# Substitutions in a minibinder for an Acinetobacter zinc ribbon domain-containing protein

Target sequence: MATYDYRCESCDKYIPVDCSNIKVGDDVSFTTTYQTSRTARFSSKQGTVKAITGDVCEINVGKKTYLRNISNVSPSDAPNALTYALFGTCKCDKEVTPNGD

Starting minibinder: SKYKNMFMRIVRRTRRIMRKSFRAALIVLRRELRRLERLLKKLPYSSFLMMWLNTMKHLQRDLEYVVRKGSKKRKRRLMEDFEKFENYLKNFN

Structure prediction before any mutation:
Amino acid sequence: MATYDYRCESCDKYIPVDCSNIKVGDDVSFTTTYQTSRTARFSSKQGTVKAITGDVCEINVGKKTYLRNISNVSPSDAPNALTYALFGTCKCDKEVTPNGD
Amino acid sequence: SKYKNMFMRIVRRTRRIMRKSFRAALIVLRRELRRLERLLKKLPYSSFLMMWLNTMKHLQRDLEYVVRKGSKKRKRRLMEDFEKFENYLKNFN
């Protein structure tokens, strides 16, 4: 299994995910919504990107194929909101802010 | 809350073992999370359970890193992060 360190070496906080680098072959996750008679339900899916045409990802989940806009897809091994909230988000790449304020 | 307690037990056990050996803790954590993941796949979807599982998988990755290359700083931070997650689970509900 490939191991990727999502933590910054300097501040030891979690690095923000860059979804623009998603490529064919990557494992990704996304959320589907389906309706029951009274409610909308959410399901998290994980799959492999088979093809990218423009901004649309074709994602294989088992034998099923889903189409999702790339902006609605995340790397499957990316930290989630709870991870960032509990352990911190790295901000080391911020531009130097002028102190003339 | 039956499943919250399962996460709690794994975190507590892993923390206890980490005090003696990070490598031993990794072996136990890998086994426990694989078992838990198989159980969760048999259940109706719960966003909280999947979110907690993902968080635990990141803690596992951090532990894998620490076993290979861990500095004192990374080891201390990892211990703190497990404690933070345990406290979050305790206070959930």
């Amino acid at each position: 299994m490939a191991t990727y360190d999502y933590r910054c070496e300097s501040c030891d906080k979690y690095i923000p995910v860059d979804c623009s680098n998603i490529k064919v072959g990557d494992d990704v996750s996304f959320t589907t919504t389906y309706q029951t008679s009274r409610t909308a339900r959410f399901s998290s899916k994980q799959g492999t990107v088979k093809a990218i045409t423009g901004d649309v990802c074709e994602i294989n989940v088992g034998k099923k194929t889903y189409l999702r806009n790339i902006s609605n897809v995340s790397p499957s091994d990316a930290p989630n909101a709870l991870t960032y909230a509990l352990f911190g988000t790295c901000k080391c790449d911020k531009e130097v802010t002028p102190n003339g304020d | 809350s039956k499943y919250k307690n399962m996460f709690m037990r794994i975190v507590r056990r892993t923390r206890r073992i980490m005090r003696k050996s990070f490598r031993a803790a990794l072996i136990v954590l890998r086994r426990e999370l694989r078992r838990l993941e198989r159980l969760l796949k048999k259940l109706p979807y719960s966003s909280f359970l999947m979110m907690w599982l993902n968080t635990m998988k990141h803690l596992q990755r951090d532990l894998e890193y620490v076993v290979r290359k861990g500095s004192k700083k990374r080891k201390r931070r990892l211990m703190e992060d497990f404690e933070k997650f345990e406290n979050y689970l305790k206070n959930f509900n």

All structures and binding outcomes here are computed predictions, not measurements.

## Contacts along the binder's third and fourth helices

Binder Tyr45 rests on target Phe42, Ser43 and Ser44, Met51 meets target Asn80 and Leu82, and Tyr88 lies against target Leu82 and Leu86. Is the predicted effect of Tyr45Glu, Met51Leu and Tyr88Phe beneficial, detrimental or neutral?

Neutral, so the starting design remains the running best. Glu45 trades the ring's contacts for a salt bridge to target Lys45, Leu51 touches only Asn80, and Phe88 keeps both leucines. The changes may each matter little, or may cancel.

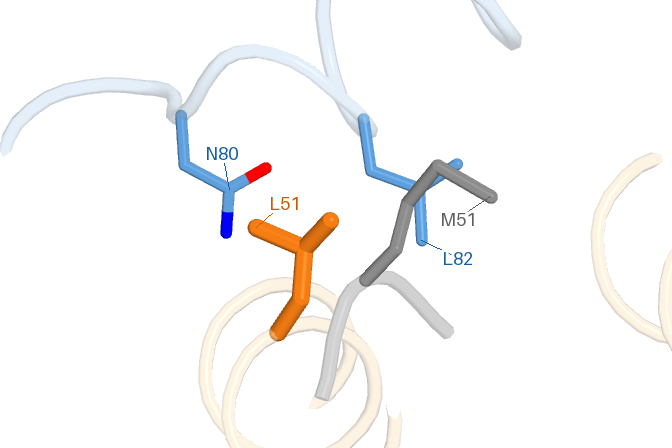
Met51Leu beside target Asn80 and Leu82, with the old side chain gray, the new one orange and target residues blue. Here and below, any dashes link polar atoms that lie close in one sampled model; the description keeps to bonds found in a majority of the models.

Binder Arg61 touches target Asp77, while Asp81 pairs with target Arg7 and touches Phe87. After Arg61His and Asp81Lys, is the binder predicted to bind more or less avidly?

More avidly, and this variant becomes the running best. His61 lies against target Tyr4. Lys81 gives up the salt bridge but reaches along target Asp12, Tyr14 and Phe87, hydrogen bonding to Tyr14 and the Asp12 backbone. Its length and polar tip plausibly help, though either substitution could account for the gain.

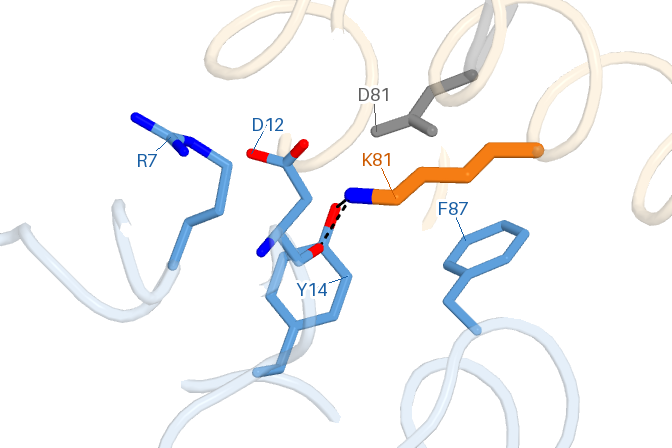
Asp81Lys with target Arg7, Asp12, Tyr14 and Phe87.

Binder Ser47 touches target Ser44, Asp62 bonds to target Arg7 and Tyr14, and Lys81 holds its new contacts. Would Ser47Leu, Asp62Val and Lys81Gly be a step backward in the predictions?

Yes, a large one, and no reliable pose emerges. Valine and glycine cannot supply the side-chain bonds around target Tyr14, a likely cause.

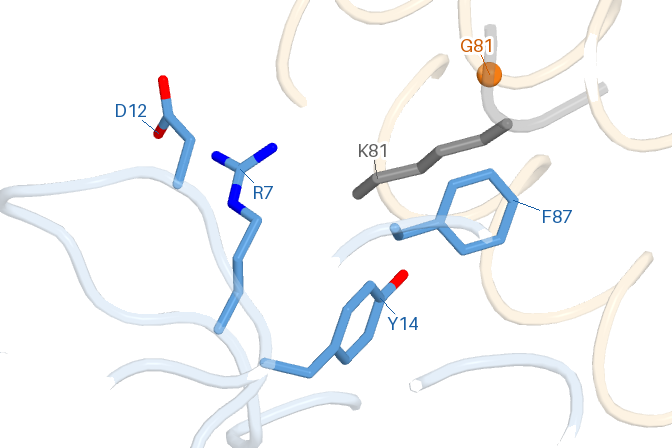
Lys81Gly with target Arg7, Asp12, Tyr14 and Phe87.

Binder Asn54 hydrogen bonds to target Asn80 and the Ala78 backbone. Would Asn54Asp be predicted to mature affinity?

Yes, and it joins the running best. Asp54 bonds to target Gln46 instead. Meanwhile, binder Lys57 meets target Tyr4, and His61 gains hydrogen bonds to target Asp5 and the Thr3 backbone. The benefit may come from a resettling of the helix rather than from any one bond.

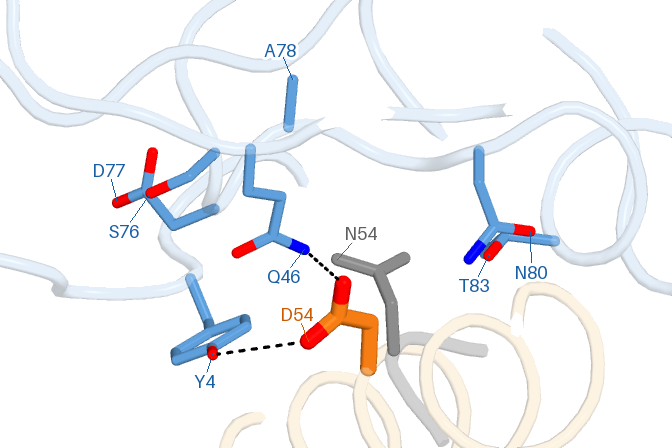
Asn54Asp among target residues including Gln46, Ala78 and Asn80.

## The target's aromatic and leucine side chains

Binder Lys57 lies on target Tyr4, and Tyr88 on target Leu82 and Leu86. Which label fits the prediction for Lys57Ile with Tyr88Trp: beneficial, detrimental or neutral?

Strongly detrimental. Ile57 has no lasting contact, and binder His58 and His61 lose target Tyr6 and Thr3, respectively. Trp88 still meets both leucines. Isoleucine's shorter reach or tryptophan's bulk could be responsible.

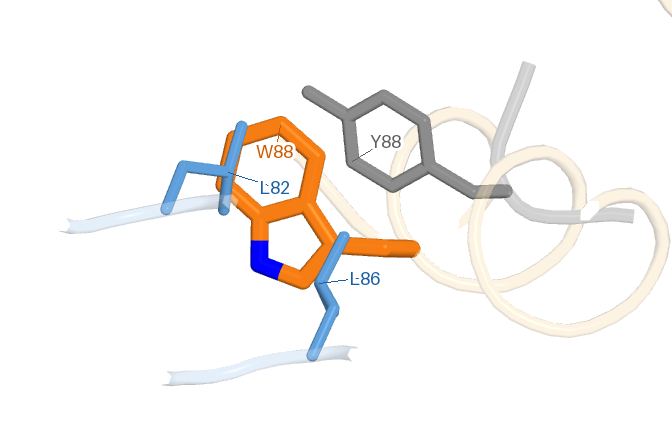
Tyr88Trp with target Leu82 and Leu86.

Binder His58 nestles among target Tyr4, Tyr6, Ala78 and Pro79 and bonds to the Asp77 backbone, while Leu59 touches target Phe87. Does modelled binding tighten or loosen after His58Tyr and Leu59Ile?

It loosens. Both new residues keep those partners, and Tyr58 adds target Tyr14, but binder His61 loses target Asp5 and Lys81 no longer rests against Asp12. A larger ring or a differently branched side chain may nudge its neighbors out of place.

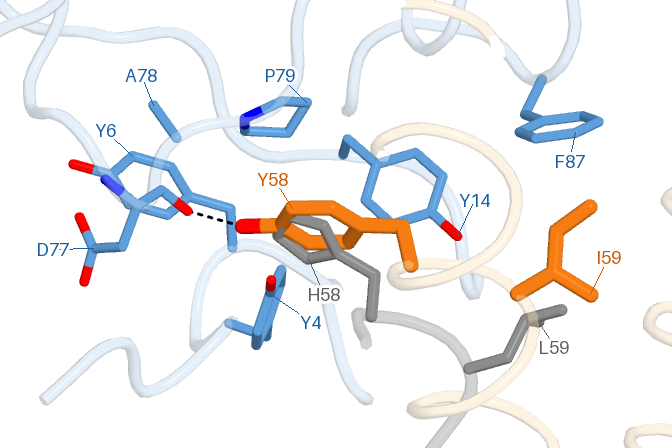
His58Tyr and Leu59Ile with target residues including Tyr4, Tyr6, Tyr14 and Phe87.

Binder Leu40 and Phe92 have no persistent target contact, while Met51 touches target Asn80 and Leu82. Would Leu40Gln, Met51Leu and Phe92Tyr set predicted binding back?

No, they are a step forward, and all three enter the running best. Leu51 keeps methionine's contacts, and Gln40 and Tyr92 still make no regular contact. Binder Met50 gains target Ser44 as Tyr45 loses it, and Asp54 bonds to target Asn80. These small shifts do not clearly explain the gain, and Met51Leu also appeared in the neutral variant.

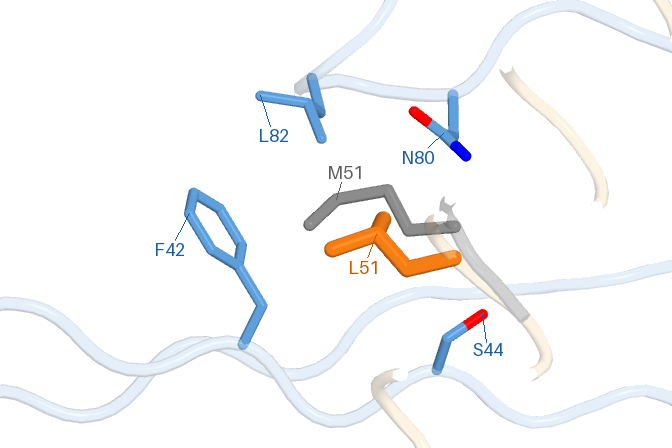
Met51Leu with target Phe42, Ser44, Asn80 and Leu82.

Binder Ser47 grazes target Phe42, Ser43 and Ser44, and Leu59 leans on target Phe87. Would Ser47Glu with Leu59Asn count as affinity-maturing in the model?

No, predicted affinity erodes. The binder adopts a different pose, in which neither new residue holds a contact. Polar asparagine is probably a poor partner for the Phe87 ring, though Glu47 may contribute.

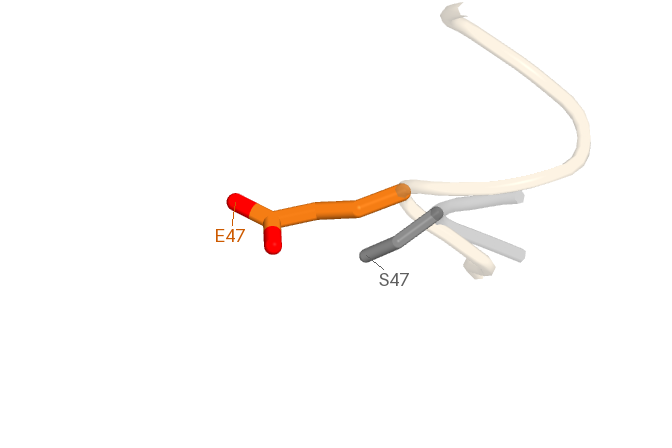
Ser47Glu, with the old binder laid onto the new pose and no target residue near enough to draw.

## Around target Tyr14 and Phe87

Binder Tyr45 now has no stable contact, Lys81 spans target Asp12, Tyr14 and Phe87, and Tyr88 covers target Leu82 and Leu86. Are Tyr45Thr, Lys81Asn and Tyr88Met predicted to help, harm or do neither?

They harm, and badly. Thr45 stays out of contact and Met88 keeps both leucines, but Asn81 retains only Phe87. Asparagine is probably too short to make lysine's hydrogen bonds.

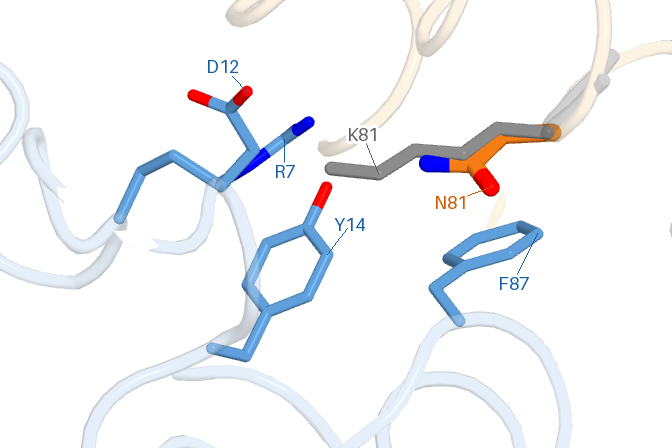
Lys81Asn with target Arg7, Asp12, Tyr14 and Phe87.

Binder Leu59 sits against target Phe87. With Leu59Ala alone, is predicted binding more or less avid?

Far less avid, with no dependable pose. A methyl group presumably cannot fill leucine's place against the ring, so even a residue with little listed beside it but one neighbor can be essential to the modelled complex.

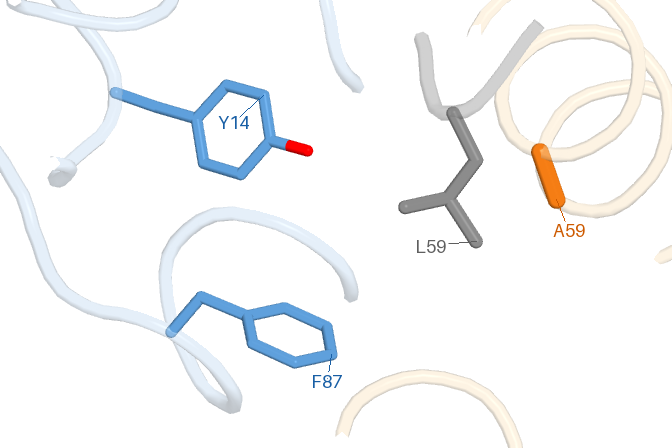
Leu59Ala with target Tyr14 and Phe87.

Binder Lys81 lies along target Asp12, Tyr14 and Phe87, bonding to Tyr14 and the Asp12 backbone. Would Lys81Met be a step backward?

Yes, predicted binding worsens sharply. Met81 touches target Arg7, Tyr14 and Phe87 but forms neither hydrogen bond, and binder Thr55 loses its bond to target Thr83. Because methionine is nearly as long as lysine, this lone substitution suggests that the charged amino group matters.

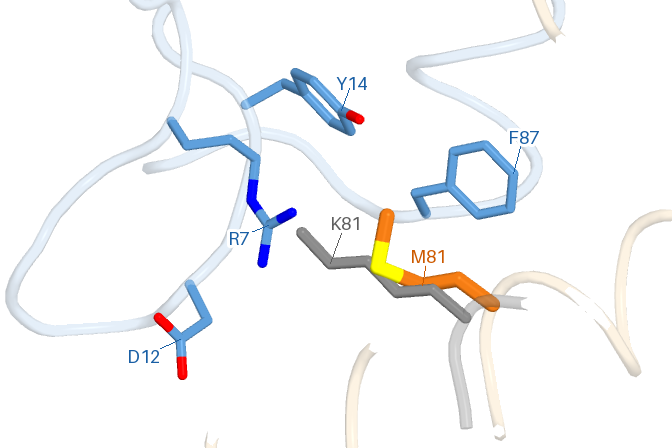
Lys81Met with target Arg7, Asp12, Tyr14 and Phe87.

## The target's amino-terminal loop and Phe42 strand

Binder Ser46 has no consistent contact, while His58 is surrounded by target Tyr4, Tyr6, Tyr14, Asp77, Ala78 and Pro79. Would Ser46Asp with His58Asn mature affinity in the predictions?

No, it falls steeply. Asp46 finds no partner, and Asn58 swaps that whole pocket for a hydrogen bond to target Thr83. Asparagine can mimic some of histidine's bonding but lacks the ring that likely fills this site.

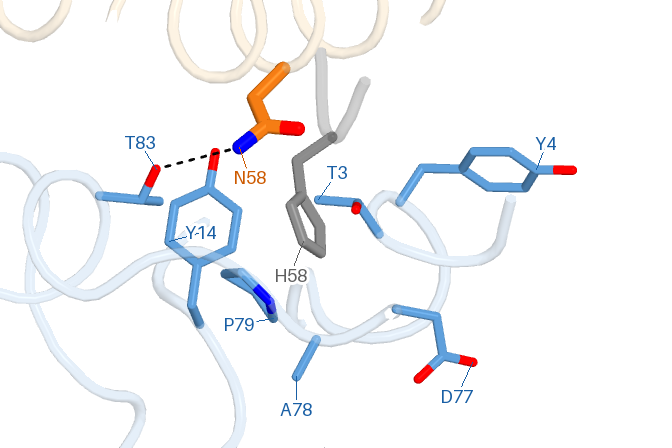
His58Asn with target residues including Tyr4, Tyr14, Pro79 and Thr83.

Binder Ser47 skims the target strand from Phe42 to Ser44, and Met50 rests on target Ser44. Is the computed effect of Ser47Phe with Met50Gly beneficial, detrimental or neutral?

Very detrimental. Phe47 reaches target Phe42, but Gly50 loses contact, and binder Lys57 and His58 lose target Tyr4 and Tyr6, respectively. Glycine may loosen the helix, or the new ring may displace it.

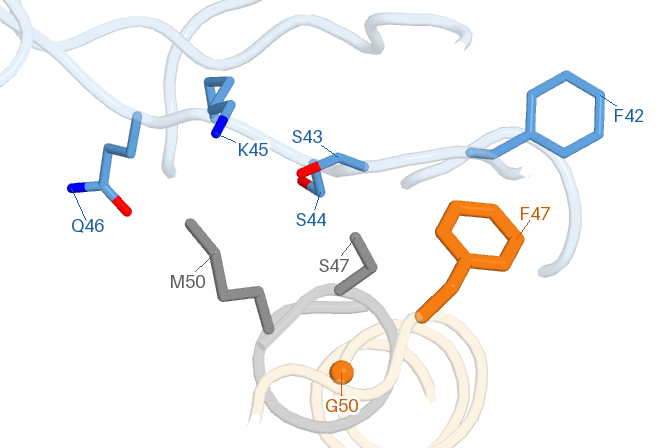
Ser47Phe and Met50Gly beside target Phe42 through Gln46.

Binder Trp52 brushes target Leu82, His61 engages target Thr3, Tyr4 and Asp5, and Lys81 bridges target Asp12, Tyr14 and Phe87. After Trp52Arg, His61Arg and Lys81Asp, is binding expected to be stronger or weaker?

Much weaker. The pose shifts, with Arg52 on Leu82, Arg61 touching Tyr4 and bonding to the target Asp77 backbone, and Asp81 again paired with target Arg7. Binder His58 loses target Tyr4 and Tyr6. The restored salt bridge apparently cannot offset the combined disruption.

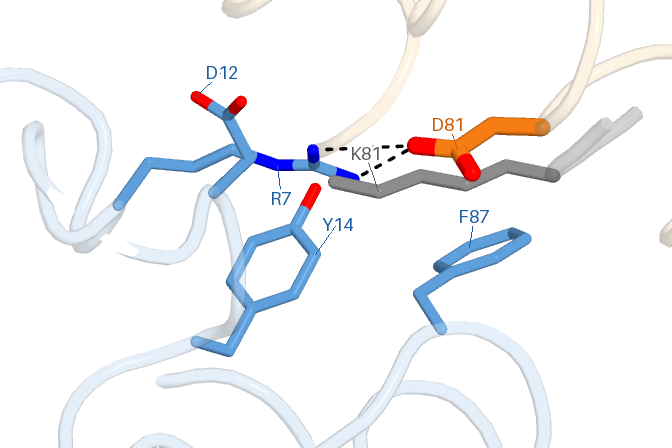
Lys81Asp with target Arg7, Asp12, Tyr14 and Phe87.

Binder Asp54 bonds to target Asn80, Lys81 to target Asp12 and Tyr14, and Phe85 touches target Leu86. Would Asp54Met, Lys81Leu and Phe85Gln be a predicted setback?

Yes, a severe one, without a credible pose. The variant puts nonpolar groups where hydrogen bonds were and a polar group against a leucine, and any of these could hurt.

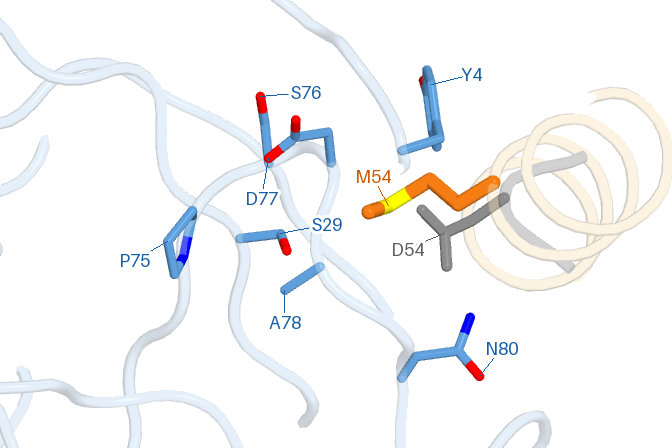
Asp54Met, with the variant laid onto the earlier design's pose, near target residues including Asp77, Ala78 and Asn80.

Binder Met50 touches target Ser44, and Lys81 meets target Asp12, Tyr14 and Phe87. Would Met50Ser with Lys81Asp be predicted to mature affinity?

No, it erodes greatly, and the model cannot place the binder with confidence. Both side chains shorten, and position 81 turns negative near target Asp12. The starting design held a pose with Asp81, so Met50Ser or the earlier substitutions may play a part.

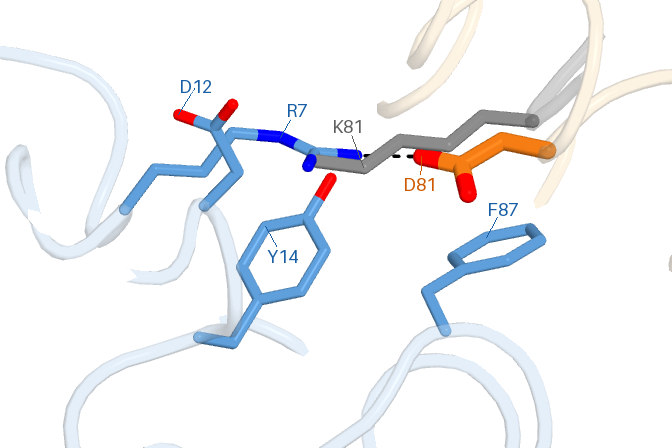
Lys81Asp beside target Arg7, Asp12, Tyr14 and Phe87.

## What this target wants from a binder

The best design carries Leu40Gln, Met51Leu, Asn54Asp, Arg61His, Asp81Lys and Phe92Tyr. Its predicted binding is far better than the starting design's, and its interface is modelled with confidence.

Its sequence: SKYKNMFMRIVRRTRRIMRKSFRAALIVLRRELRRLERLQKKLPYSSFLMLWLDTMKHLQHDLEYVVRKGSKKRKRRLMEKFEKFENYLKNYN

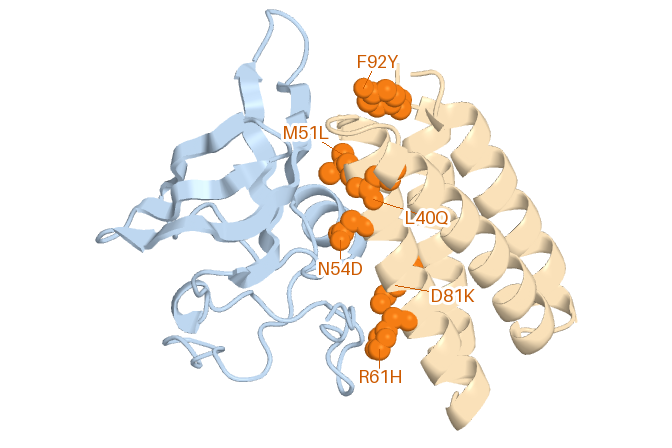
The whole final complex, with the target pale blue, the binder pale orange and side chains that differ from the start as orange spheres.

The predictions favor an interface carried by the binder's third and fourth helices. Single substitutions give the clearest guidance: a leucine-sized hydrophobic group at binder position 59 against target Phe87, a long, positively charged lysine at 81 to bond with target Asp12 and Tyr14, and aspartate rather than asparagine at 54, near target Gln46 and Asn80.

With less certainty, they favor histidine at binder position 58 among the target's tyrosines, Lys57 and His61 along target Tyr4, and Asp62 opposite target Arg7. Binder Met50 rests on target Ser44, while Leu51, Phe85 and Tyr88 give hydrophobic cover to target Leu82 and Leu86.

They argue against shrinking position 59 or removing the amino group at 81. Variants that replace His58, shorten Met50 or enlarge Ser47 also fare poorly, though always with other substitutions present. A new salt bridge or aromatic contact is not expected to help if it comes at the cost of the established fit around the target's tyrosines and Phe87.